The target is a DUF1934 domain-containing protein from Brevibacillus, possibly a single domain of it: MQNVTIQLVITHTADRQTERTELRYPGRAANRENGWYFSYTEQVEGIGEVGTILKIALSEVTLLRQGKLQMKQVFAKGKSSECHYVSPHGRFRMETYTRMLRIEREEERPAAIRTQYQLWLDGQYLGEYELDVRIDWE

The starting binder is a nanobody: EVQLVESGGGLVQAGGSLRLSCAASGSIFTDLFMGWYRQAPGKQRVVVASILGKKTTYYSNSVKGRFTISRDNAKNTVYLQMNSLKPEDTAVYYCWLVVHLIVFYWGQGTQVTVSS

Here is the predicted structure of the unmutated complex.
Amino acid sequence: MQNVTIQLVITHTADRQTERTELRYPGRAANRENGWYFSYTEQVEGIGEVGTILKIALSEVTLLRQGKLQMKQVFAKGKSSECHYVSPHGRFRMETYTRMLRIEREEERPAAIRTQYQLWLDGQYLGEYELDVRIDWE
Amino acid sequence: EVQLVESGGGLVQAGGSLRLSCAASGSIFTDLFMGWYRQAPGKQRVVVASILGKKTTYYSNSVKGRFTISRDNAKNTVYLQMNSLKPEDTAVYYCWLVVHLIVFYWGQGTQVTVSS
């Protein structure tokens, strides 16, 4: 297990309006046979601590939340994925369609991810998203 | 802290109208997605309507043509105009919204009762 800093930028766009969120977490990295695993703890307003795993495979990225927020979001270019999003405030059926996924690697280790995707919640369209992740290896 | 406060519920005769309001407060300032769910006694919670951004709306089939969702971004408030109400519309109506990192917040609900 190796220490990293994980920087995330989420951009949400609908009706020509854009909201951008920047987050930065200390995390730990582990290399497994089927990809790199990054773990960190999110602080979520009104919810508390949420354990999060970012898995980076060759052509697929998985974002997994465990605890008071539960979800598994899979990004793979041109593919849809579906999960149940579970929180203290409710349970929702979430669908993700990935328009674009780019994984940048340095010395065979992930350095950055960019994915552009659409999101639905119980059949309701939530707009266009971009997730940018940067991994700072220590 | 995020708080959602619903108002405008009550008792109304079939064929009548009500207007629900939901005001969001706390550290939310401009969320792009807000909406309404309802839950009738002994039933699962179901989607009623939602609004994305300024004008992109969604309505369940059971309320299309009778209900209208709108928002006032200056007041951070969403409205549900409910016309031609039926006894089947009797439920607790919950306001909800999505903030960053796909965190959903849910109000305490407001009761709507439609008598025949």
């Amino acid at each position: 297990m190796q220490n990293v800093t994980i920087q995330l930028v989420i951009t949400h766009t609908a009706d020509r309006q854009t909201e951008r969120t920047e987050l930065r977490y200390p995390g730990r990295a582990a290399n497994r046979e089927n990809g790199w695993y990054f773990s960190y703890t999110e602080q979520v307003e009104g919810i508390g601590e949420v354990g999060t795993i970012l898995k980076i495979a060759l052509s697929e990225v998985t974002l997994l939340r465990q605890g008071k927020l539960q979800m598994k979001q899979v990004f793979a270019k041109g593919k849809s994925s579906e999960c149940h999003y579970v929180s203290p405030h409710g349970r929702f059926r979430m669908e993700t369609y990935t328009r674009m996924l780019r994984i940048e690697r340095e010395e065979e280790r992930p350095a950055a991810i960019r994915t552009q995707y659409q999101l639905w919640l119980d059949g309701q369209y939530l707009g266009e998203y971009e997730l940018d992740v940067r991994i700072d290896w220590e | 802290e995020v708080q959602l406060v619903e108002s405008g519920g009550g008792l109304v005769q079939a064929g009548g109208s009500l207007r629900l309001s939901c005001a969001a407060s706390g550290s939310i300032f401009t969320d792009l997605f807000m909406g309404w769910y309802r839950q009738a006694p002994g039933k699962q919670r179901v989607v009623v309507a939602s609004i994305l951004g300024k004008k992109t709306t969604y309505y369940s089939n059971s309320v299309k043509g009778r209900f209208t969702i709108s928002r006032d971004n200056a007041k951070n408030t969403v409205y549900l105009q409910m016309n031609s109400l039926k006894p089947e519309d009797t439920a607790v109506y919950y306001c909800w919204l999505v903030v960053h990192l796909i965190v959903f917040y849910w109000g305490q609900g407001t009761q709507v009762t439609v008598s025949s």

Residues are numbered sequentially along each chain, not by an antibody scheme. The structures and all effects on binding are computed, not measured.

The binder's CDR3 lies across the target's strands, with L101 against target I10 and L23, I102 against L119, and F104 against Y85, F92 and L121. CDR2 hydrogen-bonds to the target's D15 loop, while CDR1 reaches target H12, Q17 and E45. Framework residues meet target F92 and Q124. Each candidate is compared with the reference, the best design so far.

Q: In predicted binding, is G53->N an improvement or a regression?

A: A regression. In CDR2, G53 only grazes target D15 and Q17, and with asparagine the complex cannot be placed reliably. Glycine may allow a turn that asparagine disturbs. The starting design remains the reference.

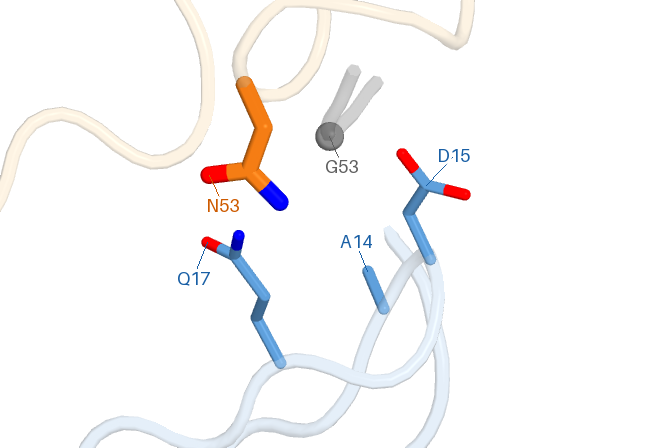
G53->N near target A14, D15 and Q17, with the old side chain gray, the new one orange and target residues blue. In every panel, a dashed line is a polar contact in that particular model; the discussion ignores those that don't recur across predictions.

Q: Is S27->L + S50->R + G53->L predicted to be the better binder?

A: No, it is predicted to be far worse. S27 in CDR1 hydrogen-bonds to target E45, and S50 in CDR2 to target Q124. The candidate replaces both serines and G53 with much larger residues and has no dependable binding arrangement. No single substitution can be blamed, and all are dropped.

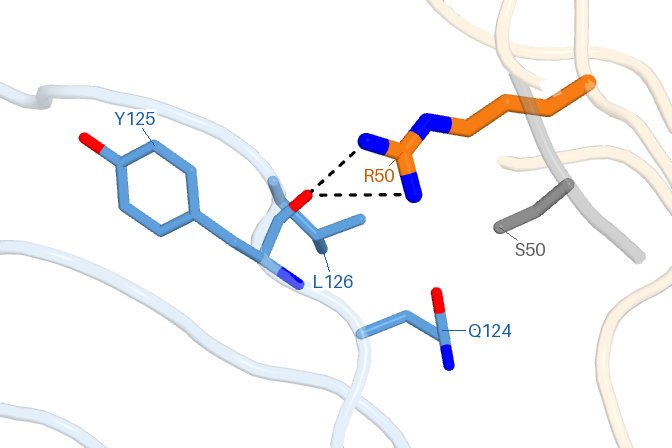
S50->R near target Q124, Y125 and L126.

Q: Could V99->K cost the binder some of its predicted grip?

A: No, the modelled grip tightens greatly. V99 in CDR3 has no consistent contact, whereas lysine just reaches target E19. The touch is light, but a positive charge near this glutamate plausibly helps. The gain comes even though binder E1 now sits near the like-charged target E45. This candidate becomes the reference.

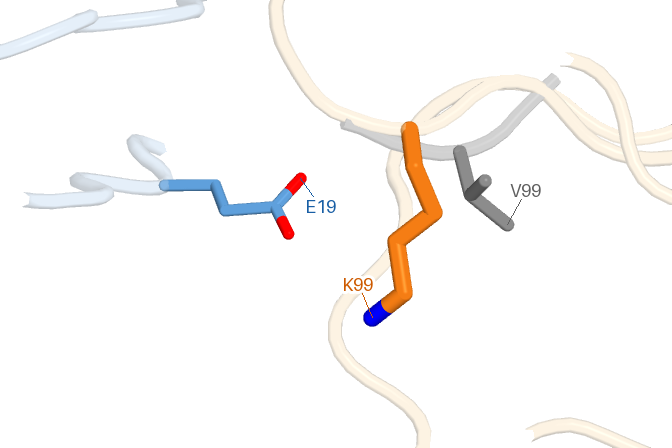
V99->K beside target E19.

Q: How should K99->E rank against the reference in predicted binding?

A: Far below it. The lysine near target E19 becomes an acid, and no reliable complex emerges. Repulsion between the glutamates is a likely cause, consistent with a preference for positive charge here. K99 stays.

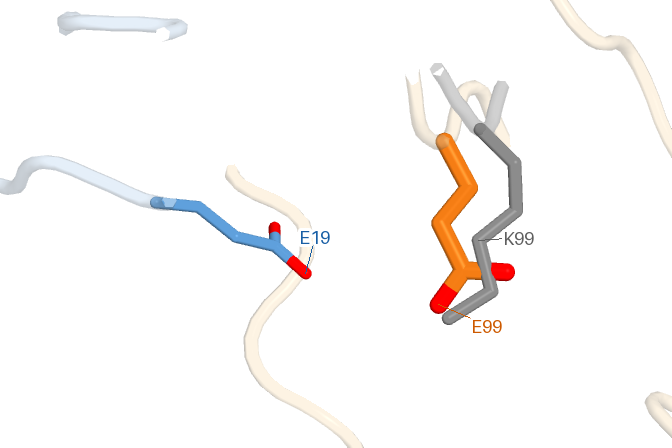
K99->E beside target E19.

Q: If we introduce Y58->T, should we expect binding to improve?

A: No, expect a decline. Y58 in CDR2 rests against target G123 and Q124, while the shorter threonine only brushes Q124. Binder Y37 also loses its hydrogen bond to Q124. New contacts, including binder R45 with target R91 and F92, apparently do not compensate. Y58 is kept.

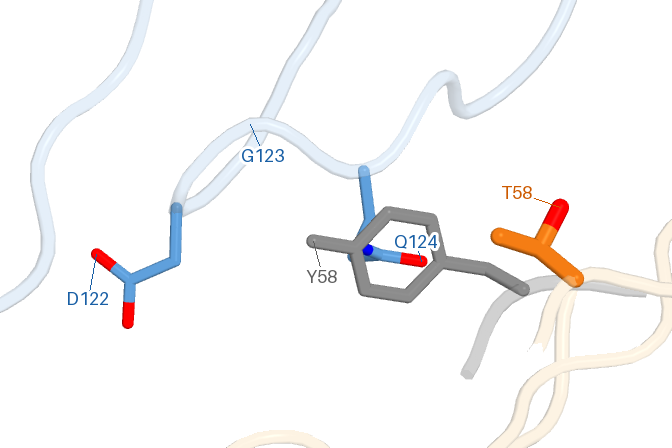
Y58->T near target D122, G123 and Q124.

Q: Is T30->S + K55->G + I102->F a predicted improvement or a regression?

A: An improvement. In CDR1, S30 lightly touches target E19, where threonine had no stable contact. In CDR2, G55 keeps the backbone hydrogen bond that lysine made to target D15.

The largest change is in CDR3. I102 lies against target Y85, M94 and L119, whereas F102 spreads across L63, M71, Q73, F75, M94, T96, Y117 and L119. Its backbone still bonds to target Y85 and now also to R65. A ring suits this largely hydrophobic pocket, although the combined result cannot be credited to it alone. Binder Y37 loses its contacts with target F92, D122 and Q124, but all three substitutions carry forward.

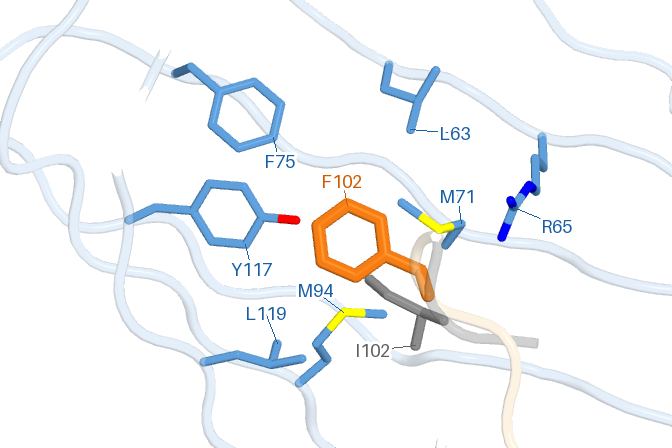
I102->F among target L63, R65, M71, F75, M94, Y117 and L119.

Q: Is L32->I predicted to give the better binder?

A: Yes, it is predicted to be better. Both residues at this CDR1 position lie against target H12, Q17, T18 and E19, so their own contacts do not explain the gain. Nearby, binder K54 gains a backbone-to-backbone hydrogen bond with target D15 and a contact with R16. Isoleucine branches closer to the backbone and may seat the neighbouring loops better. I32 joins the reference.

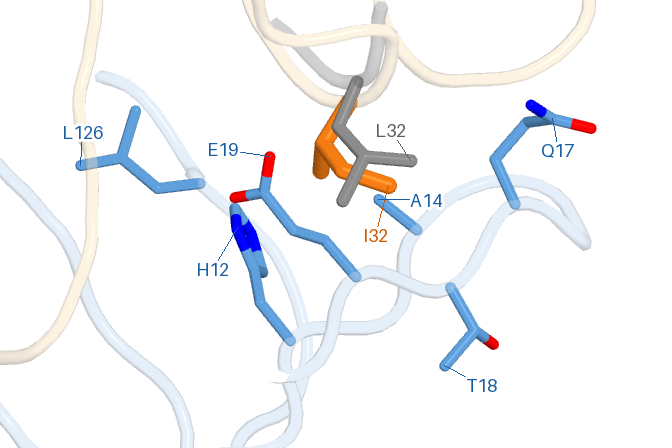
L32->I near target H12, A14, Q17, T18, E19 and L126.

Q: Could K99->I weaken the predicted grip?

A: Yes, the modelled grip loosens sharply. In the current reference, K99 lies along target E19 and forms a salt bridge with it. Isoleucine cannot pair with that charge and makes no lasting contact. Binder I32 also loses target Q17 and T18. With valine, glutamate and isoleucine all faring worse, lysine's charge probably matters, and K99 is retained.

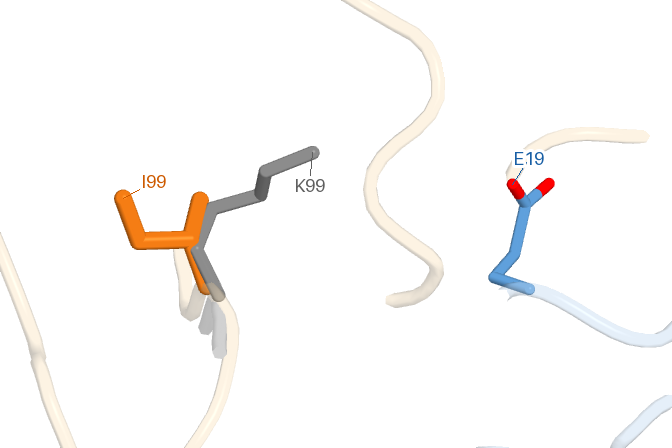
K99->I near target E19.

Q: Where should Y58->F rank in predicted binding?

A: Level with the reference. By now Y58 has no persistent target contact, and phenylalanine has none either. The hydroxyl seems dispensable. The earlier decline with threonine may reflect loss of the ring, though the surrounding design differed. The reference is unchanged.

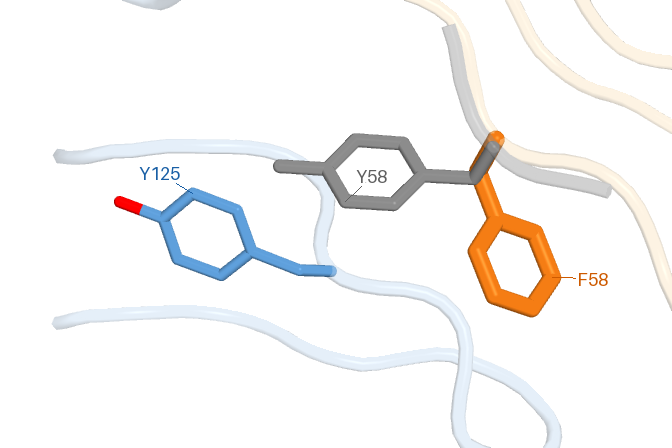
Y58->F near target Y125.

Q: With L52->I, should we expect stronger binding?

A: No, expect no meaningful change. At this CDR2 position, both side chains sit against target A14 and L126. This small nonpolar patch appears to accept either branching pattern. L52 stays.

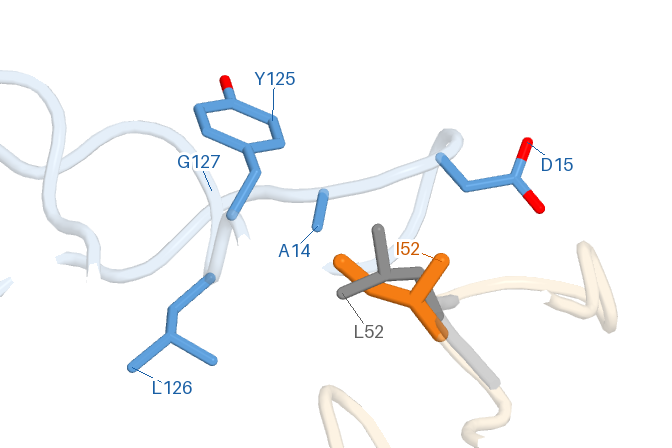
L52->I near target A14, D15, Y125, L126 and G127.

Q: For predicted binding, does V98->L mark an improvement or a regression?

A: A large regression. V98 in CDR3 touches target L126, and leucine reaches Y129 as well. However, binder K54 and T56 each lose a backbone hydrogen bond to target D15, and K54 loses R16. The extra bulk may shift the binder enough to disturb CDR2, outweighing the added contact. V98 is kept.

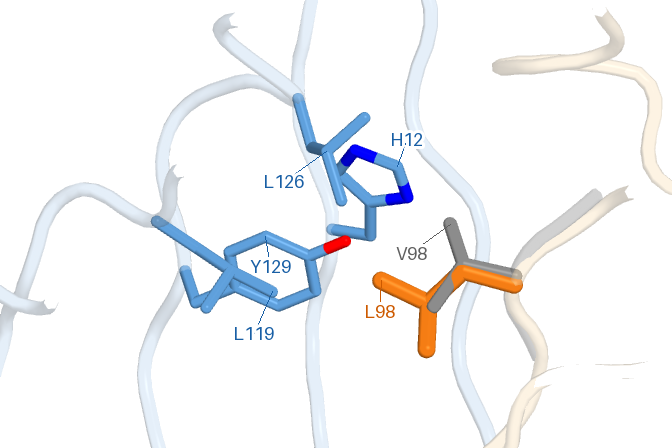
V98->L near target H12, L119, L126 and Y129.

Q: Is F102->G predicted to bind better?

A: No, it is predicted to be worse. Glycine preserves the backbone hydrogen bonds to target R65 and Y85 but gives up all the ring's contacts in the pocket. Binder H100 also loses its hydrogen bond to target T21. The backbone bonds seem unable to replace a filled pocket, so F102 remains.

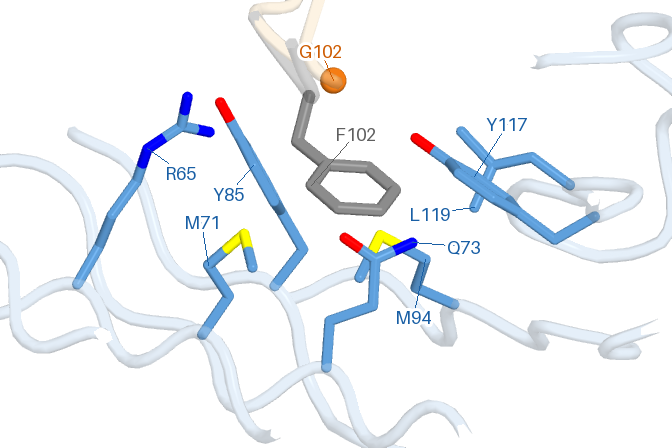
F102->G near target R65, M71, Q73, Y85, M94, Y117 and L119.

Q: Could S30->G cost the binder any of its modelled grip?

A: Yes, the predicted grip loosens greatly. S30 only skims target E19, so losing that touch hardly explains the drop. Binder I32 also parts from target Q17 and T18, and K54 loses its backbone-to-backbone bond with target D15. Glycine may leave CDR1 too flexible to hold its neighbours in place. S30 stays.

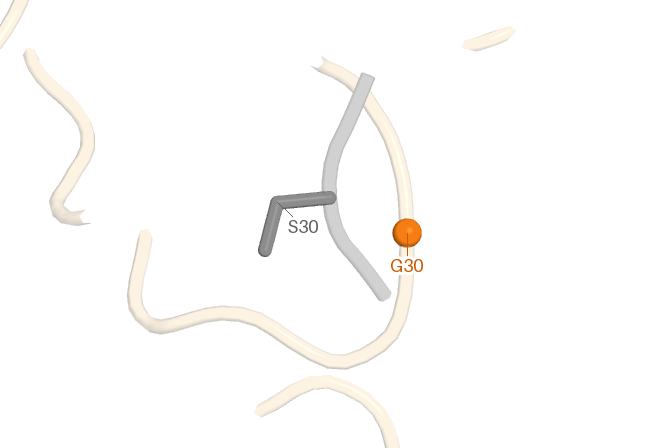
S30->G, with the old binder laid onto the new pose and no target residue close enough to be drawn.

Q: How should F102->L rank in predicted binding?

A: Far below the reference. Leucine keeps the backbone bonds and touches target M71, Y85, M94 and L119, but misses L63, Q73, F75, T96 and Y117. Binder I32 also loses target H12, Q17 and T18. Glycine's decline was milder, so pocket filling alone cannot explain the size of this one; a shift in how the binder sits may contribute. F102 is retained.

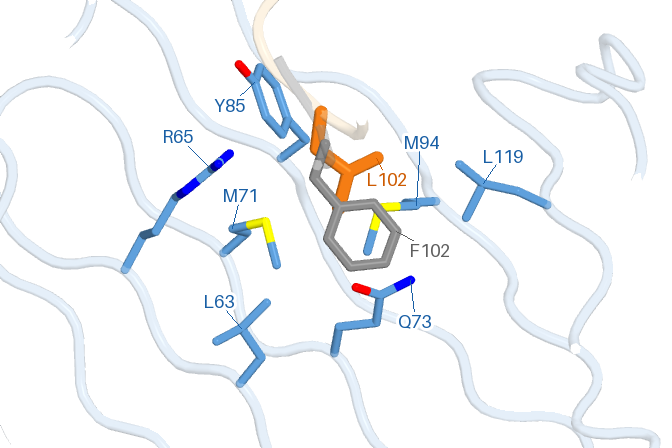
F102->L among target L63, R65, M71, Q73, Y85, M94 and L119.

Q: If we introduce G53->I + K54->G + H100->F, should we expect better binding?

A: No, expect a decline. In CDR2, I53 rests against target Q17. G54 keeps a backbone hydrogen bond to target D15, but loses the backbone-to-backbone bond and lysine's contacts along D15, R16 and Q17. In CDR3, F100 still touches target T21 but cannot hydrogen-bond to it as histidine does. Any of these changes could contribute, and none is kept.

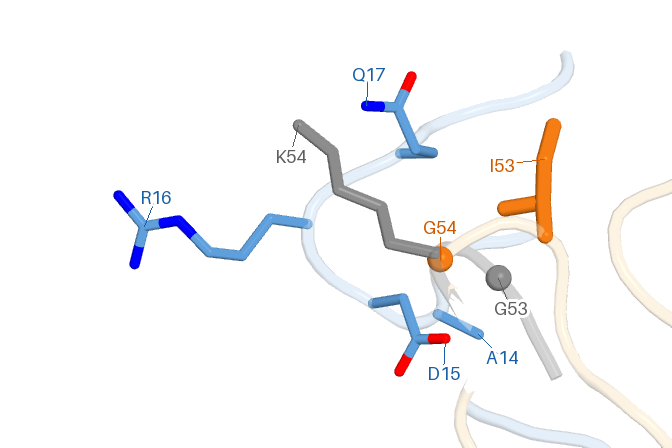
K54->G + G53->I near target A14, D15, R16 and Q17.

Q: Is I32->Q an improvement or a regression in predicted binding?

A: A large regression. I32 lies across target H12, Q17, T18 and E19, whereas glutamine only glances off E19. Binder K54 loses its bonds to target D15 and its contact with R16, though it gains a backbone bond to Q17. Despite the polar target residues, this spot seems to prefer a compact nonpolar side chain that can lie along their carbon-rich parts. I32 stays.

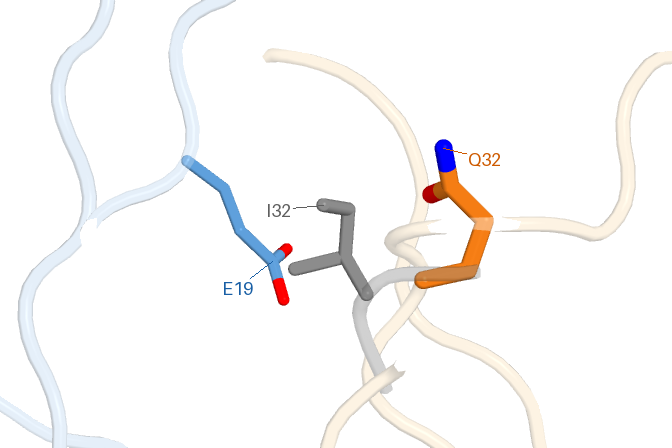
I32->Q near target E19, with the old binder laid onto the new pose.

The best design carries T30->S + L32->I + K55->G + V99->K + I102->F. It is predicted to bind far better than the start, with a confidently modelled interface.

Its sequence is: EVQLVESGGGLVQAGGSLRLSCAASGSIFSDIFMGWYRQAPGKQRVVVASILGKGTTYYSNSVKGRFTISRDNAKNTVYLQMNSLKPEDTAVYYCWLVKHLFVFYWGQGTQVTVSS

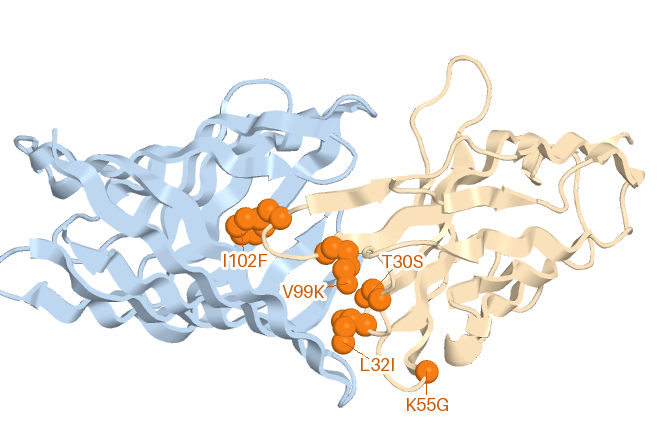
The whole final complex, with the target pale blue, the binder pale orange and side chains that differ from the start as orange spheres.

For this target, the predictions favor an aromatic ring at binder position 102, filling the pocket around target M71, F75, M94 and L119 while the backbone bonds to R65 and Y85. Hydrophobic L101 and F104 flank it. They also favor lysine at binder position 99, opposite target E19, and isoleucine at 32, against target H12 and Q17 through E19. Binder residues 54 to 56 hold target D15 largely through their backbones, and several poorer candidates lose part of that hold.

The predictions favor keeping binder S30, G53 and the compact V98. There is some freedom at 52, between leucine and isoleucine, and at 58, between tyrosine and phenylalanine. They argue against an acidic or aliphatic residue at 99, leucine or glycine at 102, glutamine at 32, glycine at 30, asparagine at 53, threonine at 58 and extra bulk at 98.